The target is a helix-turn-helix transcriptional regulator from Planococcaceae.

Target sequence: MKESLQALLKRKRDLLQLSQQEIADQAGITRQFYGMVECGERKPSVPVAQKLAIVLEVEWTVFFESESNLKLLINKIS

Starting nanobody, numbered sequentially along the chain: QVQLVESGGGLVQAEGSLRLSCLVSGDVDSLDDMGWYRQAPGKQREFVARIARGGPLLYADSVRGRFTISKDNSKKTLYLQMGSLQPEDTAVYYCRLIDGLDYWGQGTQVTVSS

Backbone model:
């Protein structure tokens, strides 16, 4: 069983019923940049990660964790 | 049934102020994630402000510093204090509650004349 950063963020977005545009608007970034972060193509700065963490109800550190560490963190939270 | 009813909209001159209210009625588990959105004629609905679960406040860049979101849980009411209003703020304003399900109000019109 695996849950990537992309899967985590998509799940949180669905639970909150937020579009990528709405997340970007709330975080003060472009939708295109958010899309790159969600799919793992870009890492946000720490200030942006902290804002996204508030928007998506995640720990800001998830954006900087390895996939193995992310699985451990997700399992502890659930 | 859960219902959200906005009030407090109206016509106001530029640089004026308005306070919107959103009354939540019915059986809800939580008022912890509420927000305001708006839709101007011919545009998509856009985010304005949100009180996220746990209490953090979020604002669209276009309203930060001018609008204040708040709520009164005892009155089951969400507020939007709007100051320094500009014609670009003209829109229908909608209240939103996420409580397992996604609830929206009917909207209240705000018109800012120049």

None of these binders was made or tested; all structures and binding effects are computed predictions.

## Candidate 1: Pro56Tyr + Asp102His

Against the starting design, Pro56Tyr + Asp102His likely wins on binding. The starting nanobody has no reliably predicted position on the target. Now Tyr56, in the binder's CDR2 loop, rests against target Ile54, while His102 in CDR3 packs against and hydrogen-bonds to target Gln17. An aromatic ring suits a greasy isoleucine, but either mutation could account for the gain. This candidate becomes the incumbent, the best design so far and the base for further mutations.

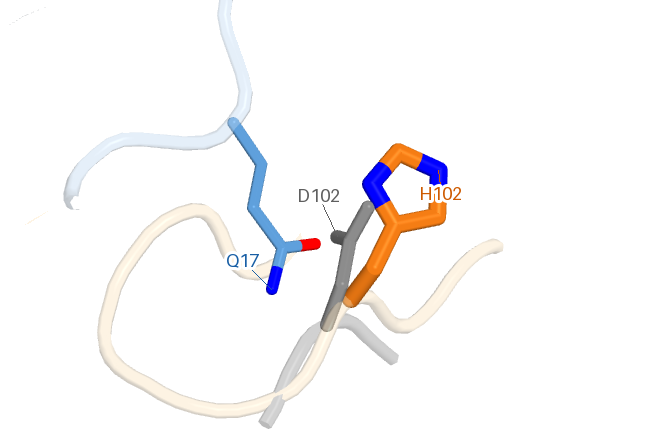
Asp102His beside target Gln17, with the old side chain in gray, the new one in orange and the target in blue. Here and below, any dashes link polar atoms that lie close in one sampled model; some don't hold up in repeat predictions, and the text doesn't count them.

## Candidate 2: Tyr56Asp + Arg96Lys

If you make Tyr56Asp + Arg96Lys in this binder, predicted binding goes down. In the incumbent, Tyr56 covers target Ile54, and Arg96 in CDR3 forms a hydrogen bond to the backbone of target Gln17 and a salt bridge with target Glu22. The variant cannot be placed reliably. A charged aspartate is plausibly a poor partner for isoleucine, though its effect is not isolated.

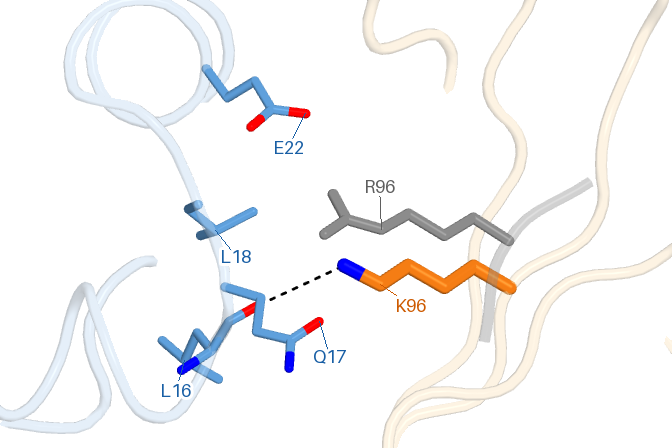
Arg96Lys near target Leu16, Gln17, Leu18 and Glu22.

## Candidate 3: Leu31Ile + Leu58Met + Arg96Lys

Introduce Leu31Ile + Leu58Met + Arg96Lys and what you get is a steep decline in predicted binding. Beforehand, Leu31 in CDR1 has no lasting contact, Leu58 in CDR2 lies against target Lys51 and Ile54, and Arg96 holds target Gln17 and Glu22. Each mutation is chemically conservative, yet together they leave no dependable model of the complex. The contacts do not reveal why.

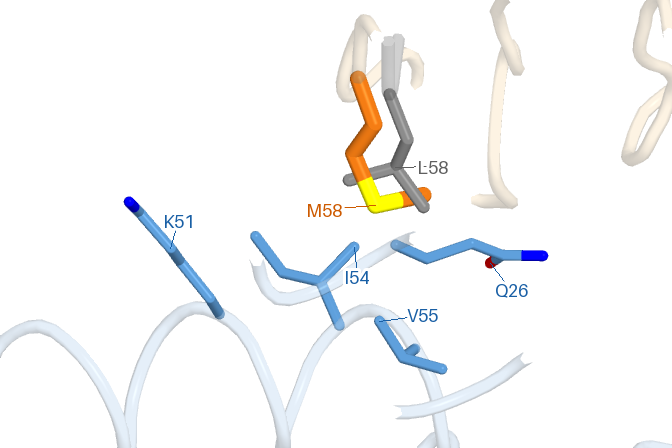
Leu58Met among target Gln26, Lys51, Ile54 and Val55.

## Candidate 4: Arg53Leu + Tyr56Arg

The binder receives Arg53Leu + Tyr56Arg, and the computed outcome for binding is a large decline. These CDR2 mutations remove the charge that pairs with target Glu57 and the ring that covers target Ile54, and no clear binding arrangement remains. The chemistry seems mismatched at both sites, offering a hydrocarbon to an acid and a charge to a hydrocarbon.

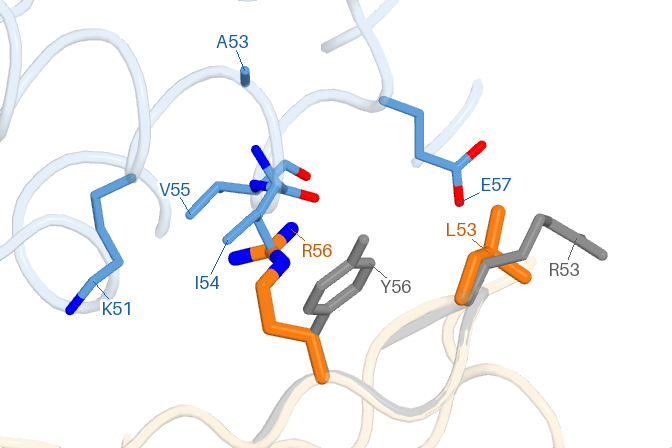
Tyr56Arg + Arg53Leu, overlaid on the incumbent's pose, near target Ile54 and Glu57.

## Candidate 5: Arg96Lys + His102Ala

The modelled grip of the Arg96Lys + His102Ala variant tightens greatly. Binder Lys96 gives up arginine's salt bridge to target Glu22 but hydrogen-bonds to the target backbone at Leu16 as well as Gln17. Binder Ala102 loses histidine's hydrogen bond and still nestles against target Gln17.

The binder's framework also engages differently. Its Arg45 takes over the Glu22 salt bridge and bonds to the Gln17 backbone, while its Tyr37 trades a hydrogen bond to Glu22 for packing against target Leu18. In CDR2, Arg53 and Leu58 ease away from target Glu57 and Ile54. Smaller CDR3 side chains may let the framework settle closer, although neither mutation can claim the credit alone. Both pass into the new incumbent.

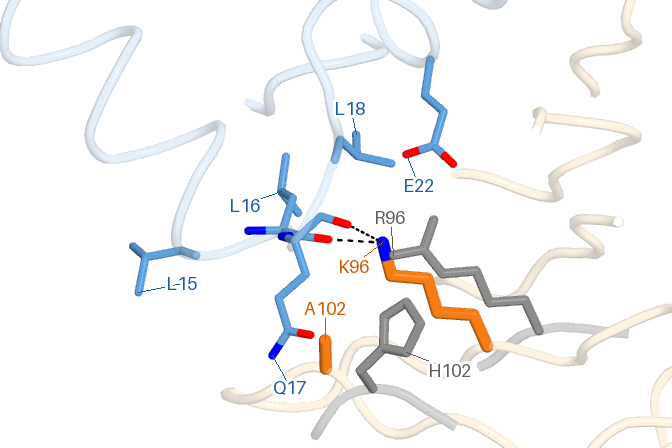
Arg96Lys + His102Ala beside target Leu15 through Leu18 and Glu22.

## Candidate 6: Asp32Asn + Lys96Arg + Leu101Gly

The predicted effect of Asp32Asn + Lys96Arg + Leu101Gly on binding is strongly unfavorable. Binder position 32 makes no steady contact in either form, and Gly101 only grazes target Gln17. The restored Arg96 bonds to the target backbone at Leu16 but misses Gln17. Binder Arg45 loses its hydrogen bond and salt bridge, and Tyr37 leaves target Leu18. Arginine's broader tip may disturb the arrangement that lysine allows.

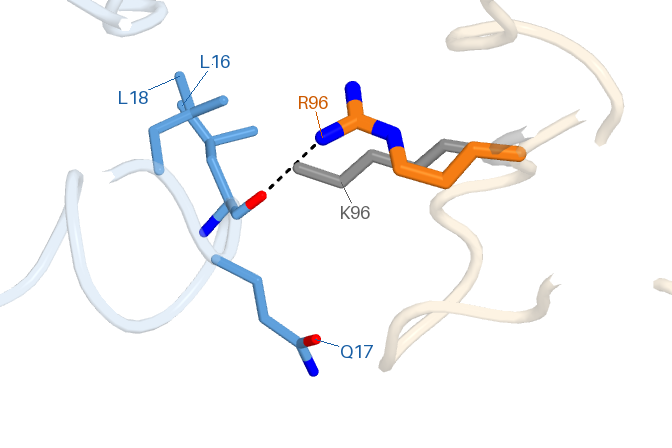
Lys96Arg beside target Leu16, Gln17 and Leu18.

## Candidate 7: Tyr56Ile + Ile98Tyr + Ala102Leu

Against the incumbent, Tyr56Ile + Ile98Tyr + Ala102Leu likely loses on binding by a wide margin. The original side chains pack against target Ile54, Leu16 and Gln17, respectively, whereas the variant finds no convincing position. Enlarging two CDR3 residues could crowd the target, and losing the CDR2 ring could add to the cost.

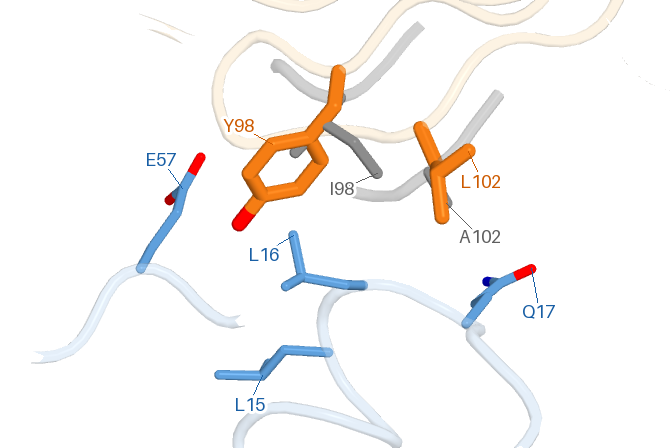
Ala102Leu + Ile98Tyr near target Leu15, Leu16, Gln17 and Glu57.

## Candidate 8: Arg50Phe + Leu58His + Ala102His

If you make Arg50Phe + Leu58His + Ala102His, expected binding falls sharply. Arg50 in CDR2 normally hydrogen-bonds to target Gln26 and the backbone of target Val55, linking two helices, and phenylalanine can supply neither bond. The histidines replace a lightly touching leucine and the small alanine against target Gln17. With the variant's placement uncertain, these possible costs cannot be separated.

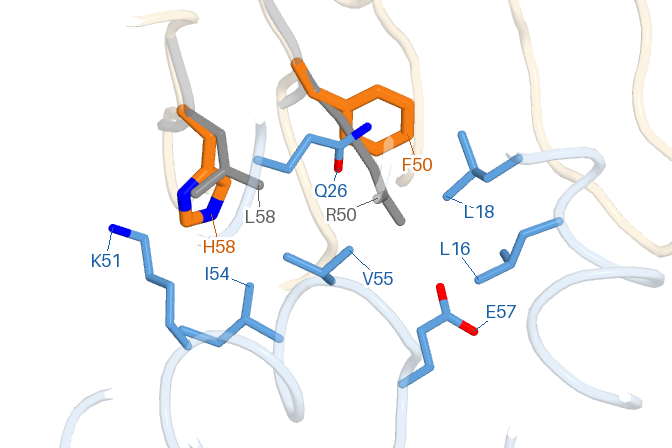
Arg50Phe + Leu58His, overlaid on the incumbent's pose, near target Gln26, Lys51, Ile54 and Val55.

## Candidate 9: Asp33His + Leu58Phe

Introduce Asp33His + Leu58Phe and the result is a large drop in computed binding. Asp33 in CDR1 sits near target Glu57, so replacing it should ease a repulsion between negative charges. Even so, no trustworthy complex emerges. A rigid ring may fit poorly where binder Leu58 skims target Gln26, Lys51 and Val55, or histidine may itself be unsuitable.

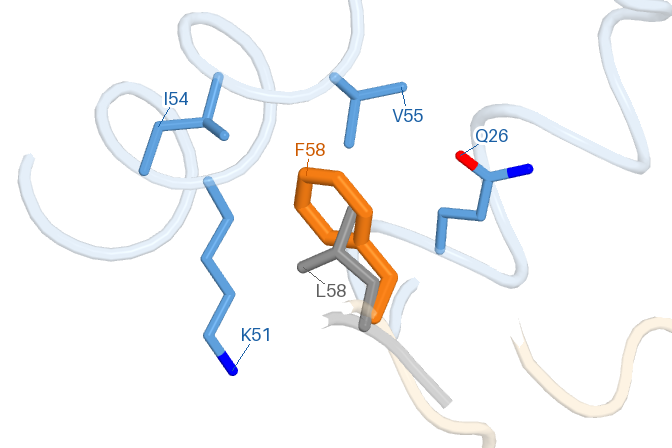
Leu58Phe among target Gln26, Lys51, Ile54 and Val55.

## Candidate 10: Arg50Asn + Ala52Met

The change is Arg50Asn + Ala52Met, and the predicted outcome for binding is a severe decline. Asparagine is polar but probably too short to span target Gln26 and Val55 as arginine does. Methionine adds bulk where Ala52, also in CDR2, just reaches target Ile54. Either could explain why the binder no longer has a well-defined position.

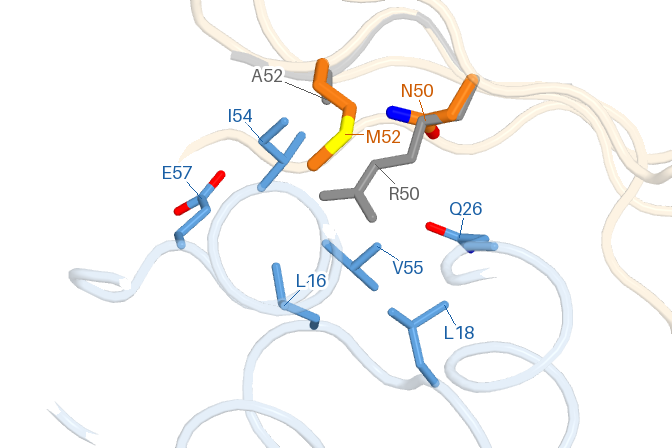
Arg50Asn + Ala52Met, overlaid on the incumbent's pose, near target Gln26, Ile54 and Val55.

## Candidate 11: Asp33Glu + Tyr56Gly

The predicted grip of the Asp33Glu + Tyr56Gly variant loosens greatly. Glutamate keeps the negative charge that lay near target Glu57, now on a longer arm, and glycine removes the side chain that covered target Ile54. The new contacts cannot be read with confidence, but lost packing and continued repulsion are plausible causes.

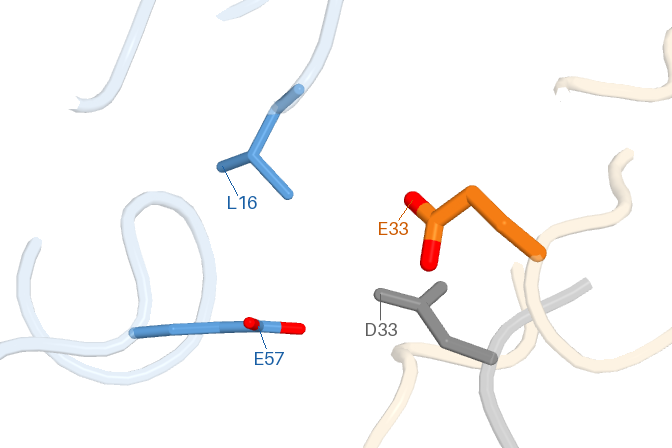
Asp33Glu near target Leu16 and Glu57.

## Candidate 12: Tyr56Phe + Ala102Ser

For Tyr56Phe + Ala102Ser, the computed effect on binding is highly unfavorable. One mutation removes a hydroxyl from the ring against target Ile54, and the other adds a hydroxyl beside target Gln17. These small changes leave the binding geometry unresolved. The incumbent's packing contacts do not explain so large an effect.

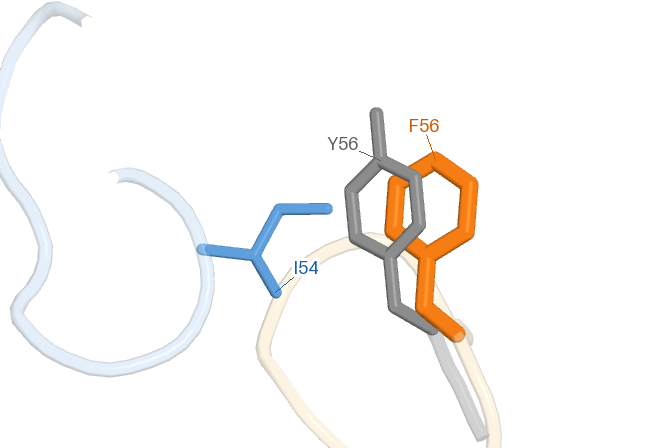
Tyr56Phe, overlaid on the incumbent's pose, beside target Ile54.

## Candidate 13: Lys96Arg + Ala102Ser

Against the incumbent, Lys96Arg + Ala102Ser likely loses heavily on binding. Binder Arg96 exchanges the bond to the backbone of target Leu16 for a salt bridge with target Glu22, and Ser102 adds a backbone hydrogen bond to target Gln17. However, binder Tyr37 loses its hold on target Leu18 and Gln26, and binder Arg45 releases the Gln17 backbone. The local gains appear to be outweighed by losses elsewhere.

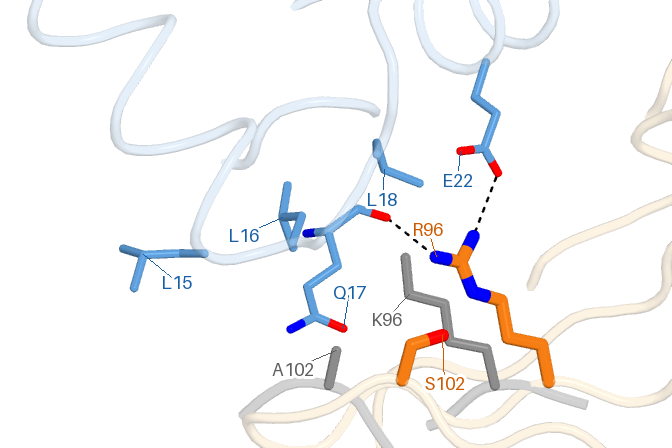
Lys96Arg + Ala102Ser beside target Leu15 through Leu18 and Glu22.

## Candidate 14: Val28Phe + Leu58Met + Leu101Gly

If you make Val28Phe + Leu58Met + Leu101Gly, predicted binding goes up. Binder Met58 packs against target Gln26, which leucine only brushed, perhaps because an unbranched, flexible chain follows the surface better. Position 28 in CDR1 still has no steady contact, and Gly101 lightly meets target Leu15. Binder Arg50 and Ala102 gain packing against target Val55 and Leu16, respectively.

Met58 and Gly101 each appeared in an earlier losing combination, so neither guarantees a gain. All three mutations are carried into the new incumbent.

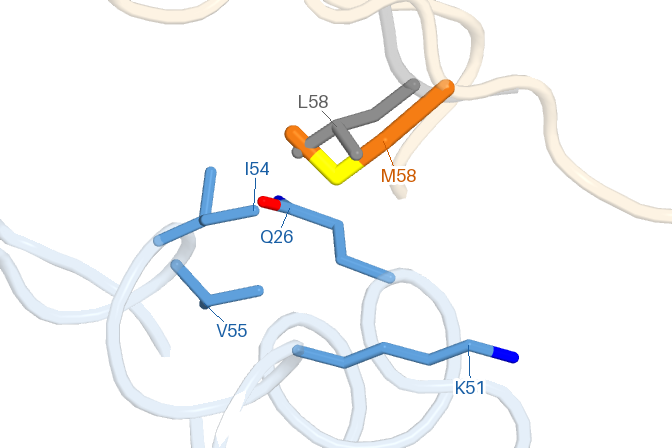
Leu58Met with target Gln26, Lys51, Ile54 and Val55.

## Candidate 15: Gly100Asp + Gly101Lys

Introduce Gly100Asp + Gly101Lys and you get a steep decline in modelled binding. Both CDR3 positions merely graze target Leu15, before and after. The losses lie farther off, where binder Tyr37 lets go of target Gln26 and binder Arg45 of target Gln17 and Glu22. The glycines may permit a loop shape that keeps the framework seated.

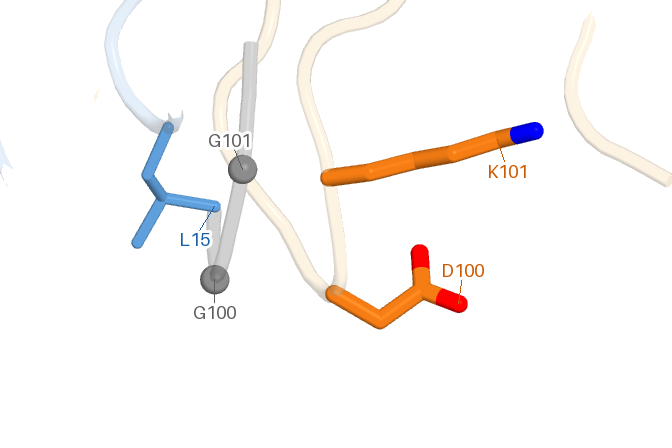
Gly100Asp + Gly101Lys near target Leu15.

## Candidate 16: Gly101Ala + Ala102Ile

The binder takes on Gly101Ala + Ala102Ile, and the expected outcome for binding is a large decline. In the incumbent, Gly101 skims target Leu15 and Ala102 fits against target Leu16 and Gln17. The variant has no reliable docking position. A stiffer backbone beside a bulky, branched side chain may be more than this site accepts.

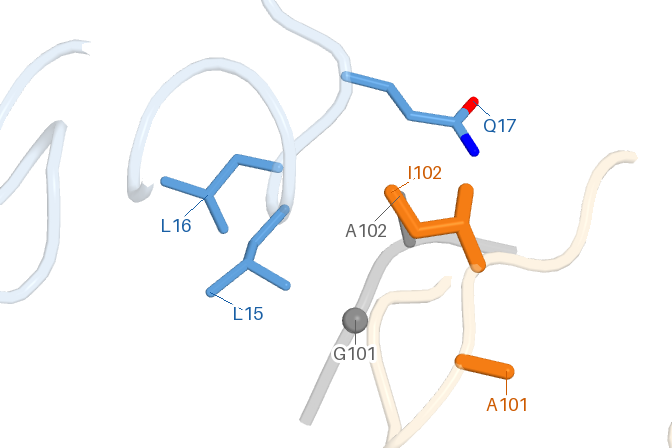
Ala102Ile + Gly101Ala beside target Leu15, Leu16 and Gln17.

## Candidate 17: Asp33Arg + Ala52Phe

The computed grip of the Asp33Arg + Ala52Phe variant loosens sharply. Locally the chemistry looks attractive: binder Arg33 turns repulsion into a salt bridge with target Glu57 and lies against target Leu16, while Phe52 covers target Ile54 and Val55. Yet binder Arg45 loses target Gln17 and Glu22, and binder Tyr37 leaves target Leu18 and bonds to Glu22. The larger residues may tilt the nanobody out of its better arrangement.

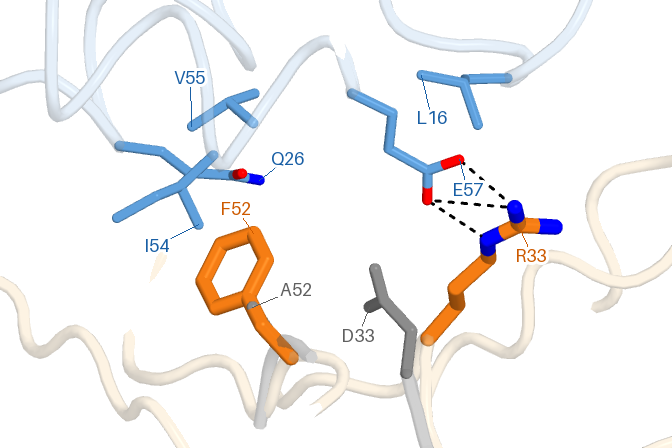
Asp33Arg + Ala52Phe near target Leu16, Ile54, Val55 and Glu57.

## Candidate 18: Arg53Tyr + Gly100Phe

The predicted effect of Arg53Tyr + Gly100Phe on binding is very unfavorable. The original residues make only glancing contact with target Glu57 and Leu15, respectively, but with aromatic rings at both sites no credible complex is found. Such slight contacts leave the loss unexplained, although a change in loop shape is possible.

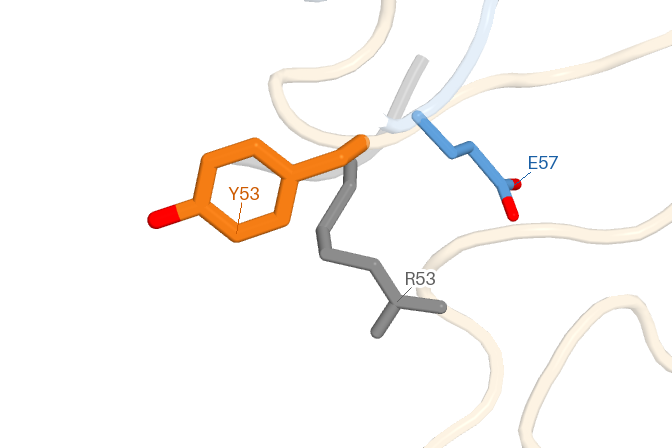
Arg53Tyr beside target Glu57.

## Candidate 19: Asp33Asn + Met58Leu + Ala102Pro

Against the incumbent, Asp33Asn + Met58Leu + Ala102Pro likely loses badly on binding. Binder Asn33 replaces repulsion with a hydrogen bond to target Glu57, which binder Arg50 and Arg53 also engage. Leu58 packs against target Lys51 and Ile54 instead of Gln26, and Pro102 keeps target Gln17 but loses Leu16. Binder Tyr37 parts from target Leu18 and Gln26, and binder Arg45 from the Gln17 backbone. Again, gains near Glu57 seem to come at the framework's expense.

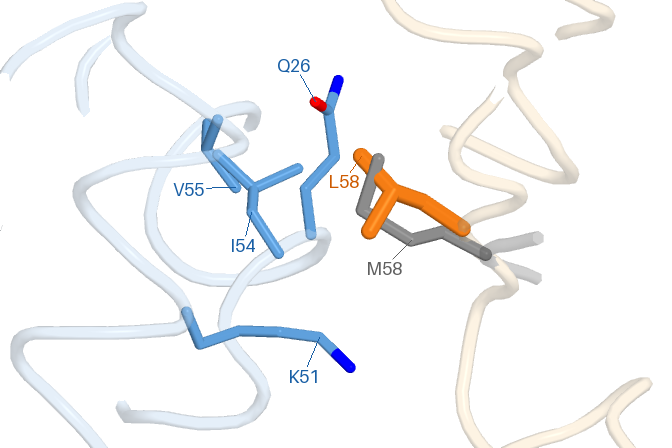
Met58Leu among target Gln26, Lys51, Ile54 and Val55.

## What the target wants

The best design overall is candidate 14, which carries Val28Phe + Pro56Tyr + Leu58Met + Arg96Lys + Leu101Gly + Asp102Ala. It has a confidently modelled interface and is predicted to bind far better than the starting nanobody.

Final sequence: QVQLVESGGGLVQAEGSLRLSCLVSGDFDSLDDMGWYRQAPGKQREFVARIARGGYLMYADSVRGRFTISKDNSKKTLYLQMGSLQPEDTAVYYCKLIDGGAYWGQGTQVTVSS

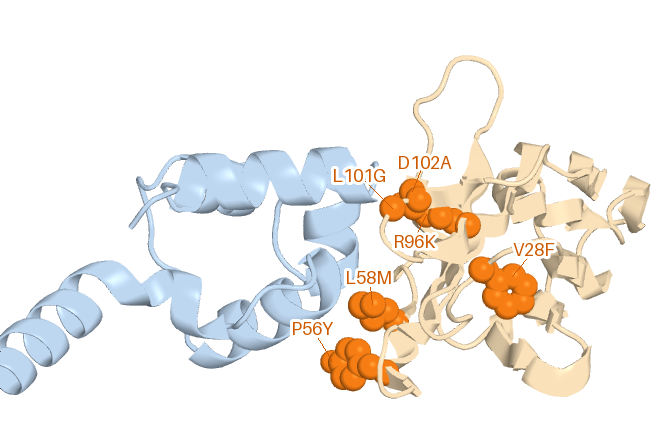
The whole final complex, with the target in pale blue, the binder in pale orange and side chains that differ from the start as orange spheres.

The predictions favor a binder that holds the target's Leu16 to Leu18 stretch and the following helix with both CDR3 and framework. In CDR3, this means lysine at 96 to bond to the target backbone, a hydrophobic isoleucine at 98, a small alanine at 102 and probably flexible glycines at 100 and 101. In the framework, Arg45 holds target Gln17 and Glu22, Tyr37 meets target Leu18, Glu22 and Gln26, Phe47 covers target Asp25 and Gln26, and Trp104 hydrogen-bonds to target Gln17. In CDR2, the favored residues are a long hydrogen-bond donor, Arg50, spanning target Gln26 and Val55, Tyr56 against target Ile54, and a pliable Met58 against target Gln26.

Because the mutations come in groups, these preferences are inferences. The predictions argue against combinations that add bulk to CDR3, restore Arg96, or replace binder Arg50 or Tyr56. They also disfavor gaining contacts with target Glu57 at the cost of the framework's hold: every variant that remains clearly docked but loses the bond from binder Arg45 to the backbone of target Gln17 is predicted to bind far worse.